# Mutational analysis of a minibinder against 8-oxo-dGTP diphosphatase

The target is 8-oxo-dGTP diphosphatase from Thermodesulfobacteriota.

Target sequence: MAVKVVAGFIEKDGKVLVVKRPTDKKRGGLWEFPGGKVEAGESLQEALRRELKEELGIEVRVGEVLEKIRYIYPDEEIELYLLSVAVNRDLDLKESLEVKWVDLQELENLELCPADKVLLSKLTLVKNKK

Starting binder sequence: MMTKKEFLKKAKELFEKNPNIIIELPPTKDGNIAIPVFSDESDEVIENYIHKDDDFMEILEEVKDELSEELYKELKEKLEEAYEKLEQ

Structure prediction before any mutation:
């Protein structure tokens, strides 16, 4: 059974929030959209809201699913959902976090984790087809 | 655990259903390179890893005749690029 994972596409003033993966983790030092695993009994939105509070210390309104992929690693399979999060206020992020607010051009050149880069590629391909 | 040969079989199956395949080489750490394979027509993404001491290229040549010419060429280019990056 595939594990469900949510990630937030957190936008403010034309920029997107990314966080740096801790250097002591697999793919440490790469950037990713913040998120985590869906727990039993949670909706996708509930899971992302919880993860953003736990990881970033923020409470935000979670929107719709922007992209969904079934990601098949050699040793596991996940369902990865990218959800919209629009913010119109400054966020009080935890100071221990390494974060960036980046525009789309910066995002495309940033050293993203592979799964997040695939999400971004699919998101931009969909927008270009519209 | 998906072997390299199994990965190549899955890539073939994905290509047969979705001929617009995308193979990226994202930035890596840890002395290996991820090679995700996906399509804009499918929500399925398959990934394997390339390590400097791997026999991935040899395995690709073993199954060459099972792959379309287009898919083989794309995989070969990406694997060659990945090994080149690993030598740096």
């Amino acid at each position: 059974m595939a594990v469900k994972v949510v990630a937030g596409f957190i936008e403010k003033d034309g920029k997107v929030l990314v966080v740096k993966r801790p250097t002591d983790k697999k793919r440490g030092g790469l950037w990713e959209f913040p998120g985590g695993k869906v727990e039993a009994g949670e909706s996708l939105q509930e899971a992302l809201r919880r993860e953003l509070k736990e990881e970033l210390g923020i409470e935000v309104r979670v929107g719709e699913v922007l992209e969904k992929i079934r990601y098949i690693y050699p040793d596991e399979e996940i369902e990865l959902y990218l959800l919209s999060v629009a913010v119109n206020r400054d966020l009080d992020l935890k100071e221990s976090l390494e974060v960036k607010w980046v525009d789309l051009q910066e995002l495309e050149n940033l050293e993203l984790c592979p799964a997040d880069k695939v999400l971004l590629s699919k998101l931009t391909l969909v927008k270009n087809k519209k | 655990m998906m072997t390299k040969k199994e990965f190549l079989k899955k890539a073939k199956e994905l290509f047969e259903k979705n001929p617009n395949i995308i193979i990226e080489l994202p930035p890596t750490k840890d002395g290996n390179i991820a090679i995700p394979v996906f399509s804009d027509e499918s929500d399925e993404v398959i990934e394997n890893y390339i390590h400097k001491d791997d026999d991935f290229m040899e395995i690709l040549e073993e199954v060459k005749d099972e792959l379309s010419e287009e898919l083989y060429k794309e995989l070969k280019e990406k694997l060659e690029e990945a090994y080149e990056k690993l030598e740096q």

All structures and binding outcomes here are computational predictions, and none has been measured.

## Round 1: Asp43Asn

For the binder carrying Asp43Asn, predicted association is strongly disfavored relative to the parent, the best design so far. Binder Asp43 lies in the loop just before strand 3, forming a salt bridge with target Lys68 and a backbone hydrogen bond with target Arg70. Asparagine keeps the size but removes the charge, and the variant has no reliable pose, suggesting that the charge matters here.

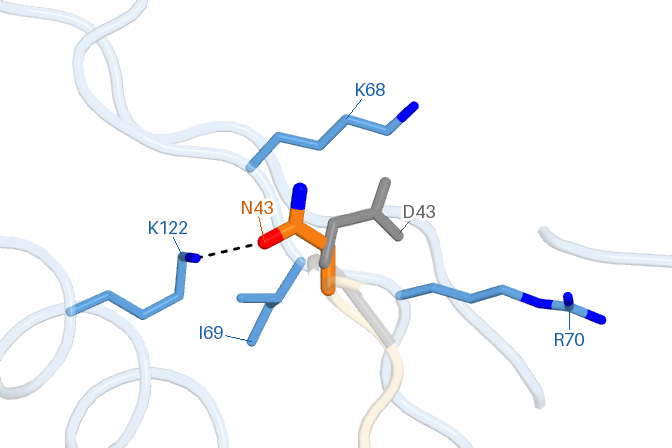
Asp43Asn near target Lys68, Arg70 and Lys122, with the old side chain gray, the new one orange and target residues blue. In every panel, a dashed line is a polar contact in that particular model; the text counts only contacts that most of the models share.

## Round 2: Glu44Asp

Glu44Asp leaves the predicted stability of the complex about unchanged. In strand 3, the shorter acid keeps the salt bridge with target Arg70 but no longer packs against it. Binder Asp40 gains contact with target Leu125, while binder Asp43 loses its bridge to target Lys68, so that particular pairing appears dispensable. The parent is retained.

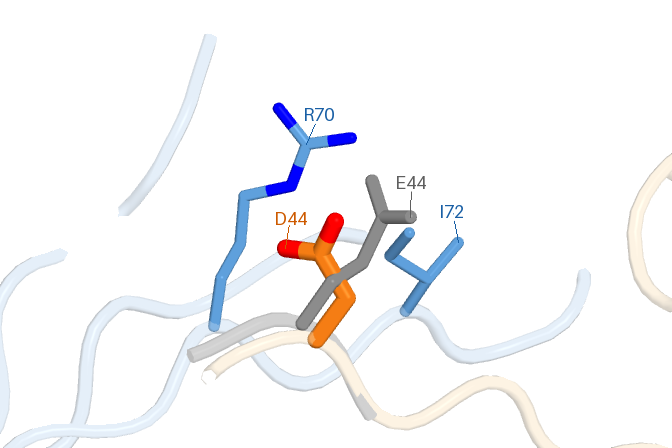
Glu44Asp with target Arg70 and Ile72.

## Round 3: Asp43Lys

After Asp43Lys, modelled binding deteriorates sharply. The binder cannot be placed with confidence. Reversing the charge puts a cation near target Lys68 and Lys122, where repulsion is plausible.

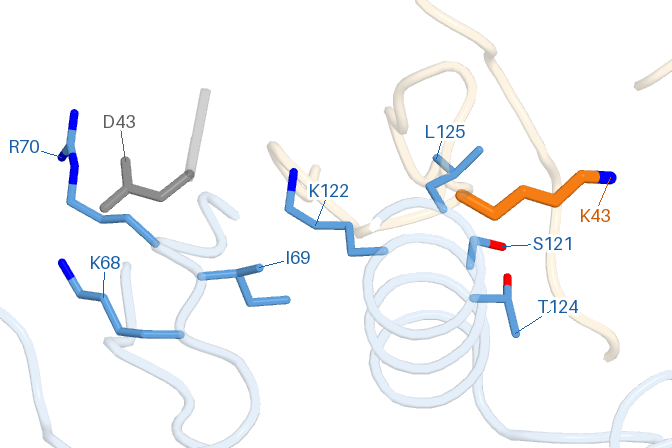
Asp43Lys superposed on the parent pose, with target Lys68, Arg70 and Lys122.

## Round 4: Asp43Leu and Glu44Pro

With Asp43Leu and Glu44Pro, predicted binding is far down against the parent. No dependable pose emerges. The pair removes the acids that bridge to target Lys68 and Arg70, and proline, lacking an amide hydrogen, may distort the start of strand 3. Their effects cannot be separated.

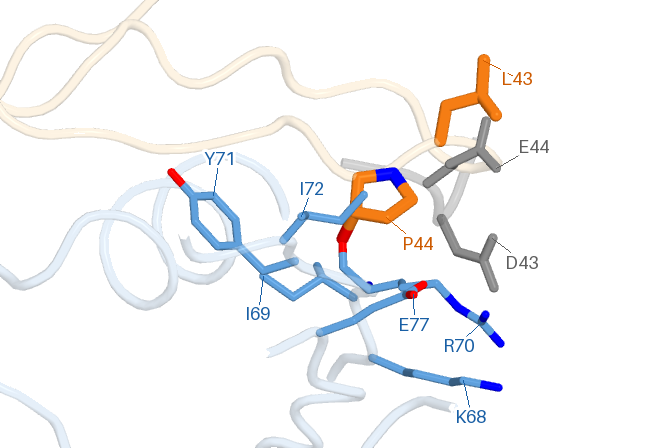
Asp43Leu and Glu44Pro with target Lys68, Arg70 and Ile72.

## Round 5: Asp40Lys and Glu44Val

The variant with Asp40Lys and Glu44Val is predicted to bind better, and becomes the parent. Binder loop residue 40 trades a salt bridge with target Lys129 for packing and a backbone hydrogen bond with target Ser121. Binder Val44 gives up the bridge to target Arg70 but packs against both that residue and target Ile72. Valine favors strand geometry and suits a nonpolar neighbor, which may help, although neither mutation is tested alone.

The pose also shifts. Binder Pro27 reaches target Leu30, binder Pro36 moves from target Val118 to Pro114, and binder Lys10 comes near the like-charged target Arg70.

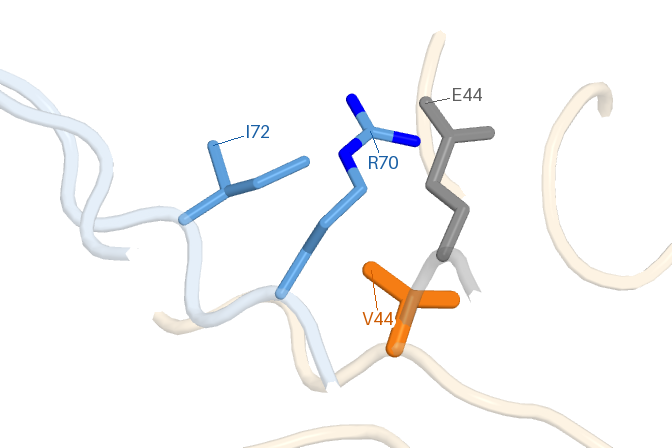
Glu44Val with target Arg70 and Ile72.

## Round 6: Asp43Glu

In terms of predicted binding, Asp43Glu is a step backward from the parent. Glutamate preserves the backbone hydrogen bond with target Arg70 but loses the packing that aspartate now makes against target Lys122. Since the charge is conserved, this position seems to need a short side chain as well as an acidic one.

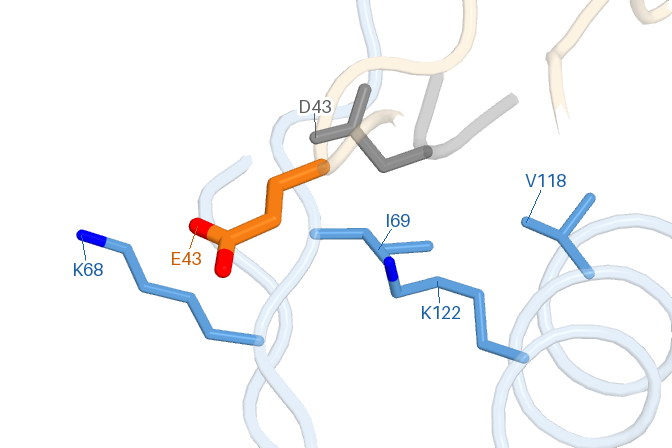
Asp43Glu with target Lys68, Ile69 and Lys122.

## Round 7: Phe38Leu and Val44Gly

For the binder carrying Phe38Leu and Val44Gly, computed association is heavily disfavored. Binder Phe38, in strand 2, rests on helical target residues Pro114, Lys117 and Val118. Leucine offers less surface there, while glycine removes the side chain covering target Arg70 and Ile72 and loosens the strand. Either could explain why the pose becomes uncertain.

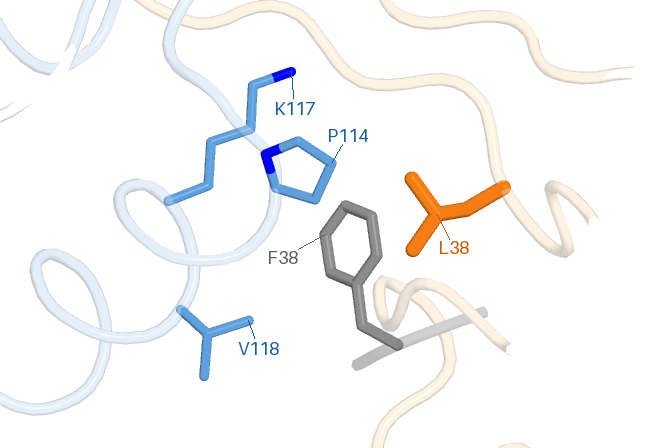
Phe38Leu superposed on the parent pose, with target Pro114, Lys117 and Val118.

## Round 8: Ile46Phe and Glu47Leu

Together, Ile46Phe and Glu47Leu greatly destabilize the modelled complex. In the parent's strand 3, Ile46 packs against target Ile72. Binder Glu47 forms a salt bridge with target Arg27, hydrogen-bonds to target Tyr71, lies against target Tyr71 and Tyr73, and pairs with the backbone of target Ile72. Leucine cannot make those polar side-chain contacts, and phenylalanine may crowd the strand, but no trustworthy pose is available to tell which matters.

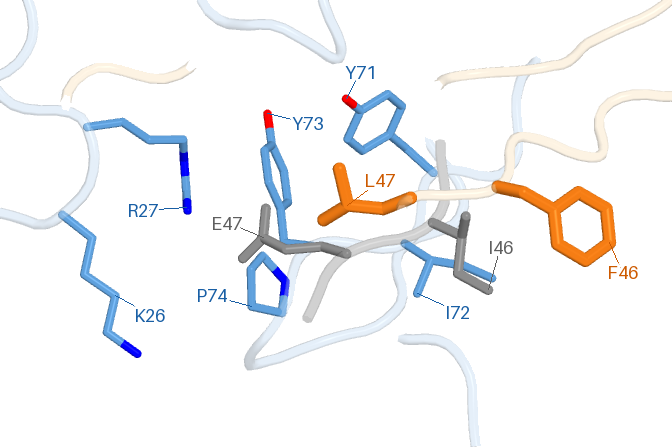
Ile46Phe and Glu47Leu with target Arg27, Tyr71, Ile72 and Tyr73.

## Round 9: Glu47Asn

After Glu47Asn, predicted binding deteriorates severely. The variant has no well-defined placement on the target. Asparagine is polar but shorter and neutral, which suggests that binder position 47 needs reach, charge or both to engage target Arg27.

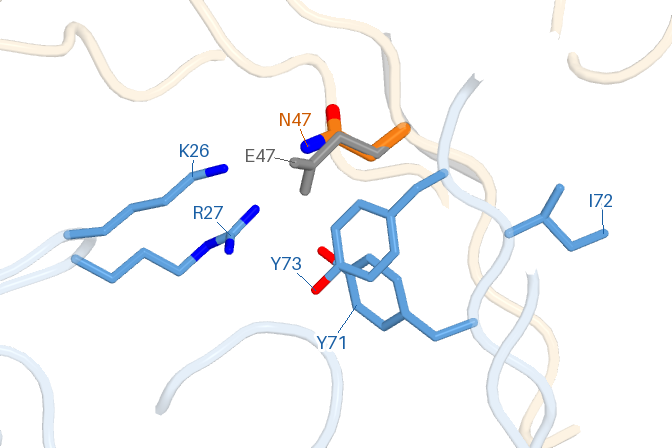
Glu47Asn superposed on the parent pose, with target Arg27, Tyr71 and Tyr73.

## Round 10: Pro27Asn and Val45Phe

With Pro27Asn and Val45Phe, expected binding falls far below the parent's. Binder loop residue Pro27 normally packs against target Leu30. Binder Val45 hydrogen-bonds through its backbone to target Arg70 and Ile72 and contacts target Tyr71. A more flexible loop or a bulky ring within this strand pairing could each account for the absence of a reliable pose.

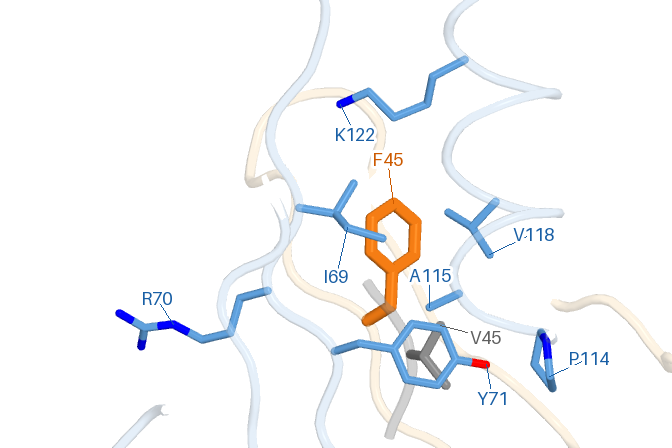
Val45Phe with target Ile69, Tyr71 and Val118.

## Round 11: Phe38Glu and Asn48Glu

The variant with Phe38Glu and Asn48Glu is predicted to bind much worse. Its position on the target is unresolved. Binder Asn48, in strand 3, only grazes target Pro74, so the likelier cause is exchanging the ring of binder Phe38 for a charge against target Pro114 and Val118. The pair does not isolate that effect.

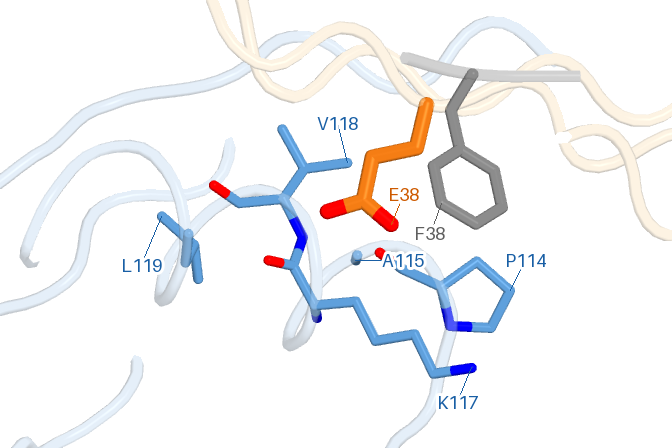
Phe38Glu superposed on the parent pose, with target Pro114, Lys117 and Val118.

## Round 12: Thr28Asp

In terms of predicted binding, Thr28Asp is an improvement, and is carried forward. Binder loop residue Thr28 has no persistent target contact, whereas aspartate packs against target Lys26. An acid plausibly complements the basic target loop containing Lys26 and Arg27, although no salt bridge from Asp28 is seen.

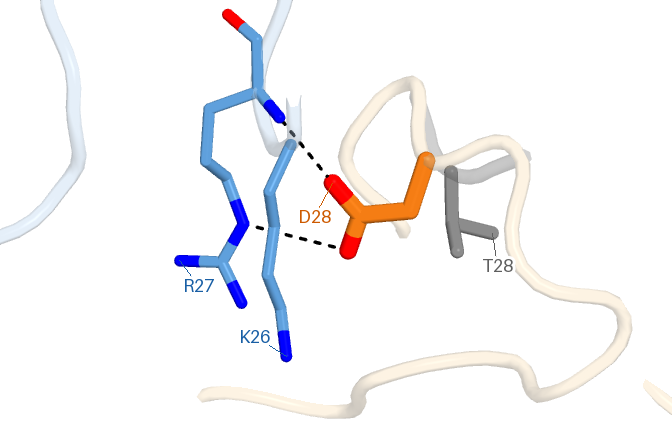
Thr28Asp with target Lys26 and Arg27.

## Round 13: Pro27Val and Asp28Ser

For the binder carrying Pro27Val and Asp28Ser, predicted association is much less favorable than the parent's. Binder Val27 loses the backbone hydrogen bond that proline now makes with target Arg27 and only brushes target Leu30. Binder Ser28 no longer holds target Lys26. The pose shifts, breaking the salt bridge from binder Glu24 to target Lys117, and new contacts with target Lys122 and Leu125 apparently do not compensate.

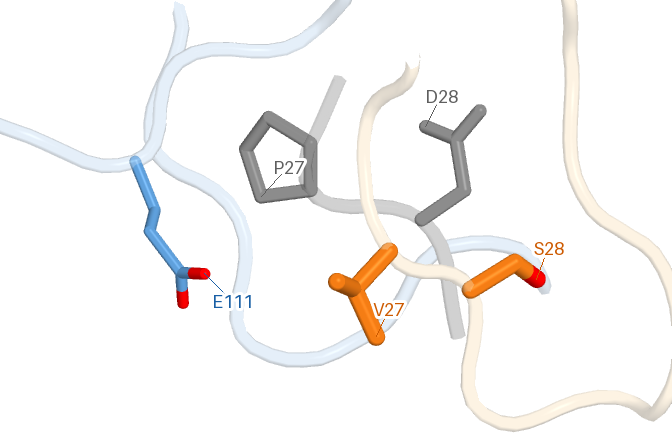
Pro27Val and Asp28Ser near target Glu111, with the old binder superposed on the new pose.

## Round 14: Glu47Asn and Tyr83Lys

Glu47Asn with Tyr83Lys strongly destabilizes the computed complex. Binder Asn47 keeps the contacts with target Tyr71, Ile72 and Tyr73 but loses the bridge to target Arg27. As the pose shifts, binder Pro26 and Pro27 also release that arginine, and binder Glu24 loses its bridge to target Lys117. Binder residue 83, in helix 3, has no lasting target contact in either form, so round 9 points to Glu47Asn as the probable cause.

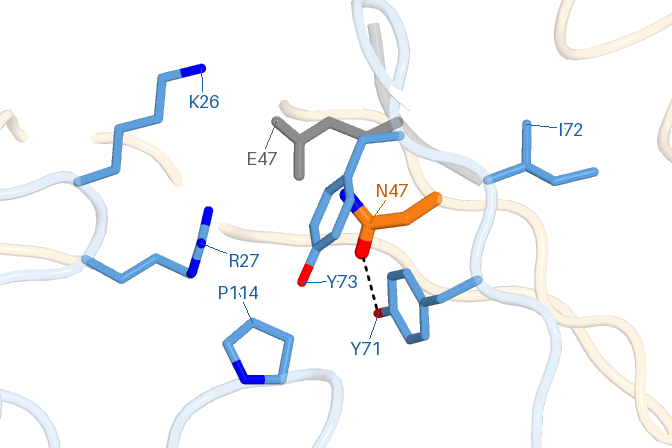
Glu47Asn with target Arg27, Tyr71 and Tyr73.

## Round 15: Lys10Tyr and Lys29Tyr

After Lys10Tyr and Lys29Tyr, modelled binding deteriorates. Binder Tyr10, in helix 1, removes the like-charge approach to target Arg70. Binder loop residue Tyr29 keeps contact with target Asp24 and adds target Lys25. These changes look benign and do not explain the decline, though losing a positive charge beside target Asp24 may contribute.

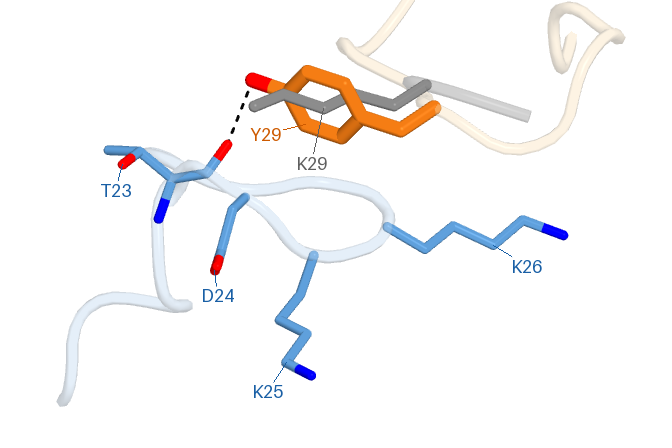
Lys29Tyr with target Asp24, Lys25 and Lys26.

## Round 16: Glu47Gln

With Glu47Gln, predicted binding is down against the parent. Glutamine matches glutamate in length and preserves the contacts with target Tyr71, Ile72 and Tyr73, but not the bridge to target Arg27. The pose shifts, and binder Glu24, Pro26 and Pro27 lose the same contacts as in round 14. The charge itself therefore appears important, while the milder loss than with asparagine suggests that length also helps.

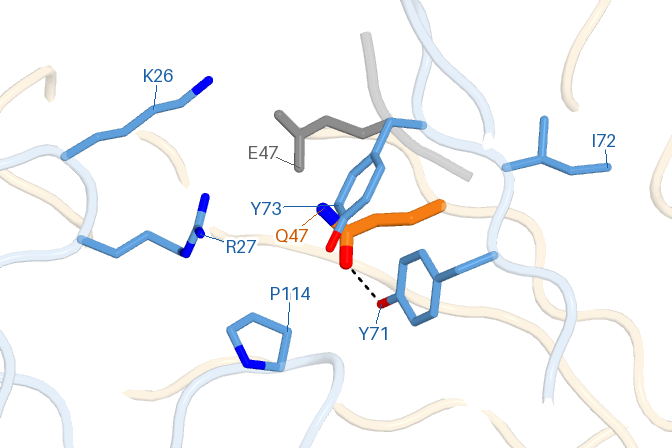
Glu47Gln with target Arg27, Tyr71 and Tyr73.

## Round 17: Ile33Glu and Glu47Asn

The variant with Ile33Glu and Glu47Asn is expected to bind far worse. Binder residue 33, in strand 2, makes no stable target contact before or after. Binder Asn47 loses the bridge to target Arg27, the hydrogen bond to target Tyr71 and the packing against target Tyr73. The shifted pose gains salt bridges from binder Lys10 to target Glu77 and from binder Asp43 to target Lys122, which apparently cannot replace those interactions.

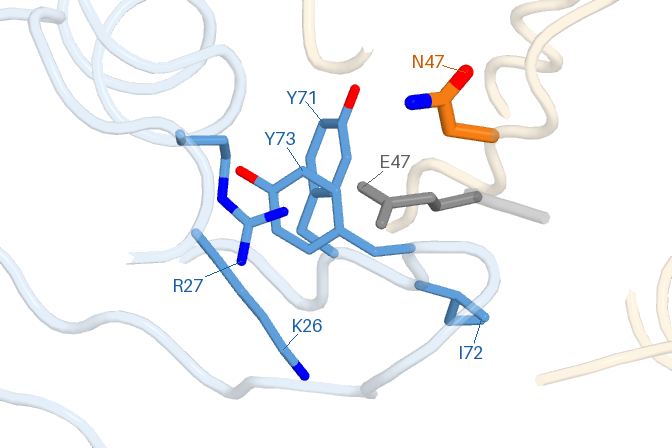
Glu47Asn with target Lys26, Arg27, Tyr71 and Tyr73.

## Round 18: Glu47Trp

In terms of computed binding, Glu47Trp is a step back from the parent. Tryptophan packs broadly, against target Tyr71, Tyr73, Pro114, Ala115 and Val118, but forfeits the Arg27 salt bridge and the Tyr71 hydrogen bond. The pose shifts, and the binder's Pro26 and Pro27 again let go of target Arg27. Added nonpolar surface seems unable to make up for the polar anchor.

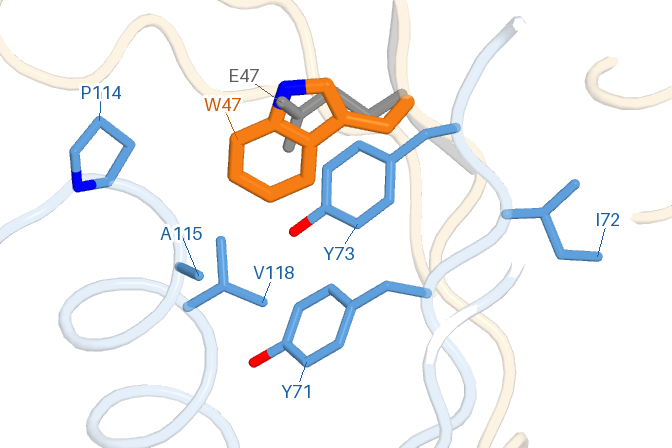
Glu47Trp with target Tyr71, Tyr73, Pro114 and Val118, showing the old binder superposed on the new pose.

## Round 19: Val45Glu

For the binder carrying Val45Glu, predicted association is strongly disfavored. No credible pose remains. Glutamate would bring a charge into the largely nonpolar space by target Tyr71 and Val118, probably disturbing the strand pairing with target Arg70 and Ile72.

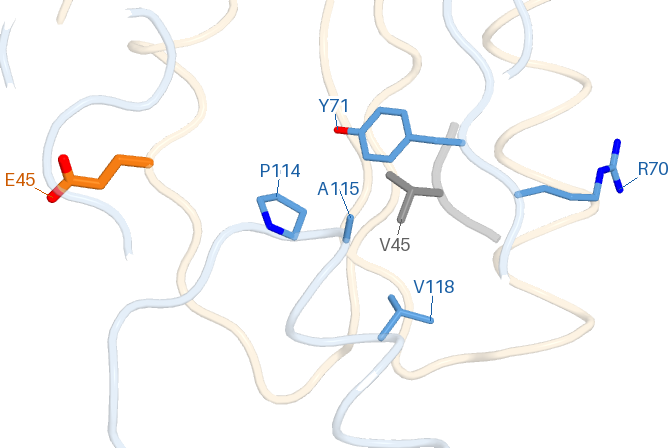
Val45Glu superposed on the parent pose, with target Arg70, Tyr71 and Val118.

## Final design and target preferences

The best design is the round 12 variant, which carries Thr28Asp, Asp40Lys and Glu44Val. It is predicted to bind far better than the starting binder, with a confidently modelled interface.

Final binder sequence: MMTKKEFLKKAKELFEKNPNIIIELPPDKDGNIAIPVFSKESDVVIENYIHKDDDFMEILEEVKDELSEELYKELKEKLEEAYEKLEQ

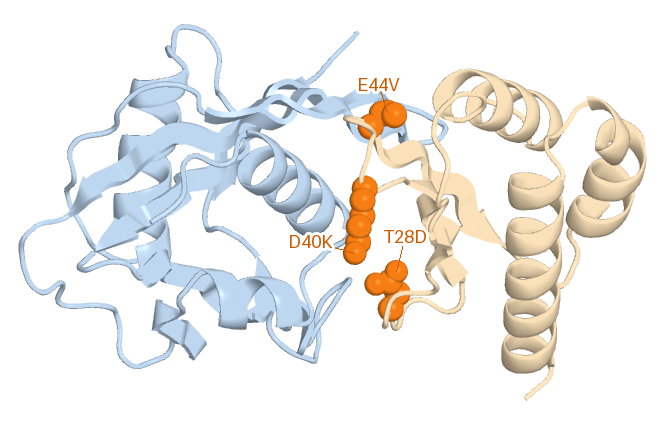
The final complex, with the target pale blue, the binder pale orange and side chains that differ from the start as orange spheres.

The predictions favor a binder that pairs its backbone with target Arg70 and Ile72 through positions 43, 45 and 47. Position 43 prefers the short, acidic aspartate, and positions 44 to 46 suit branched nonpolar residues, with Val44 gaining alongside Lys40. Position 47 prefers glutamate, which reaches target Arg27 and Tyr71.

Around this strand, the favored design places binder Phe38 against target Pro114, Lys117 and Val118, and binder Glu24 in a salt bridge with target Lys117. Binder Pro27 and Asp28 engage the basic target loop at Lys26 and Arg27. Support for Phe38, Pro27 and Ile46 comes only from paired mutations, and Glu24 is untested.

The predictions argue against neutralizing the acid at binder position 43 or 47, reversing or lengthening it at 43, and putting a charge at 45. Less certainly, they also disfavor proline or glycine at 44 and aromatic bulk at 45 or 46.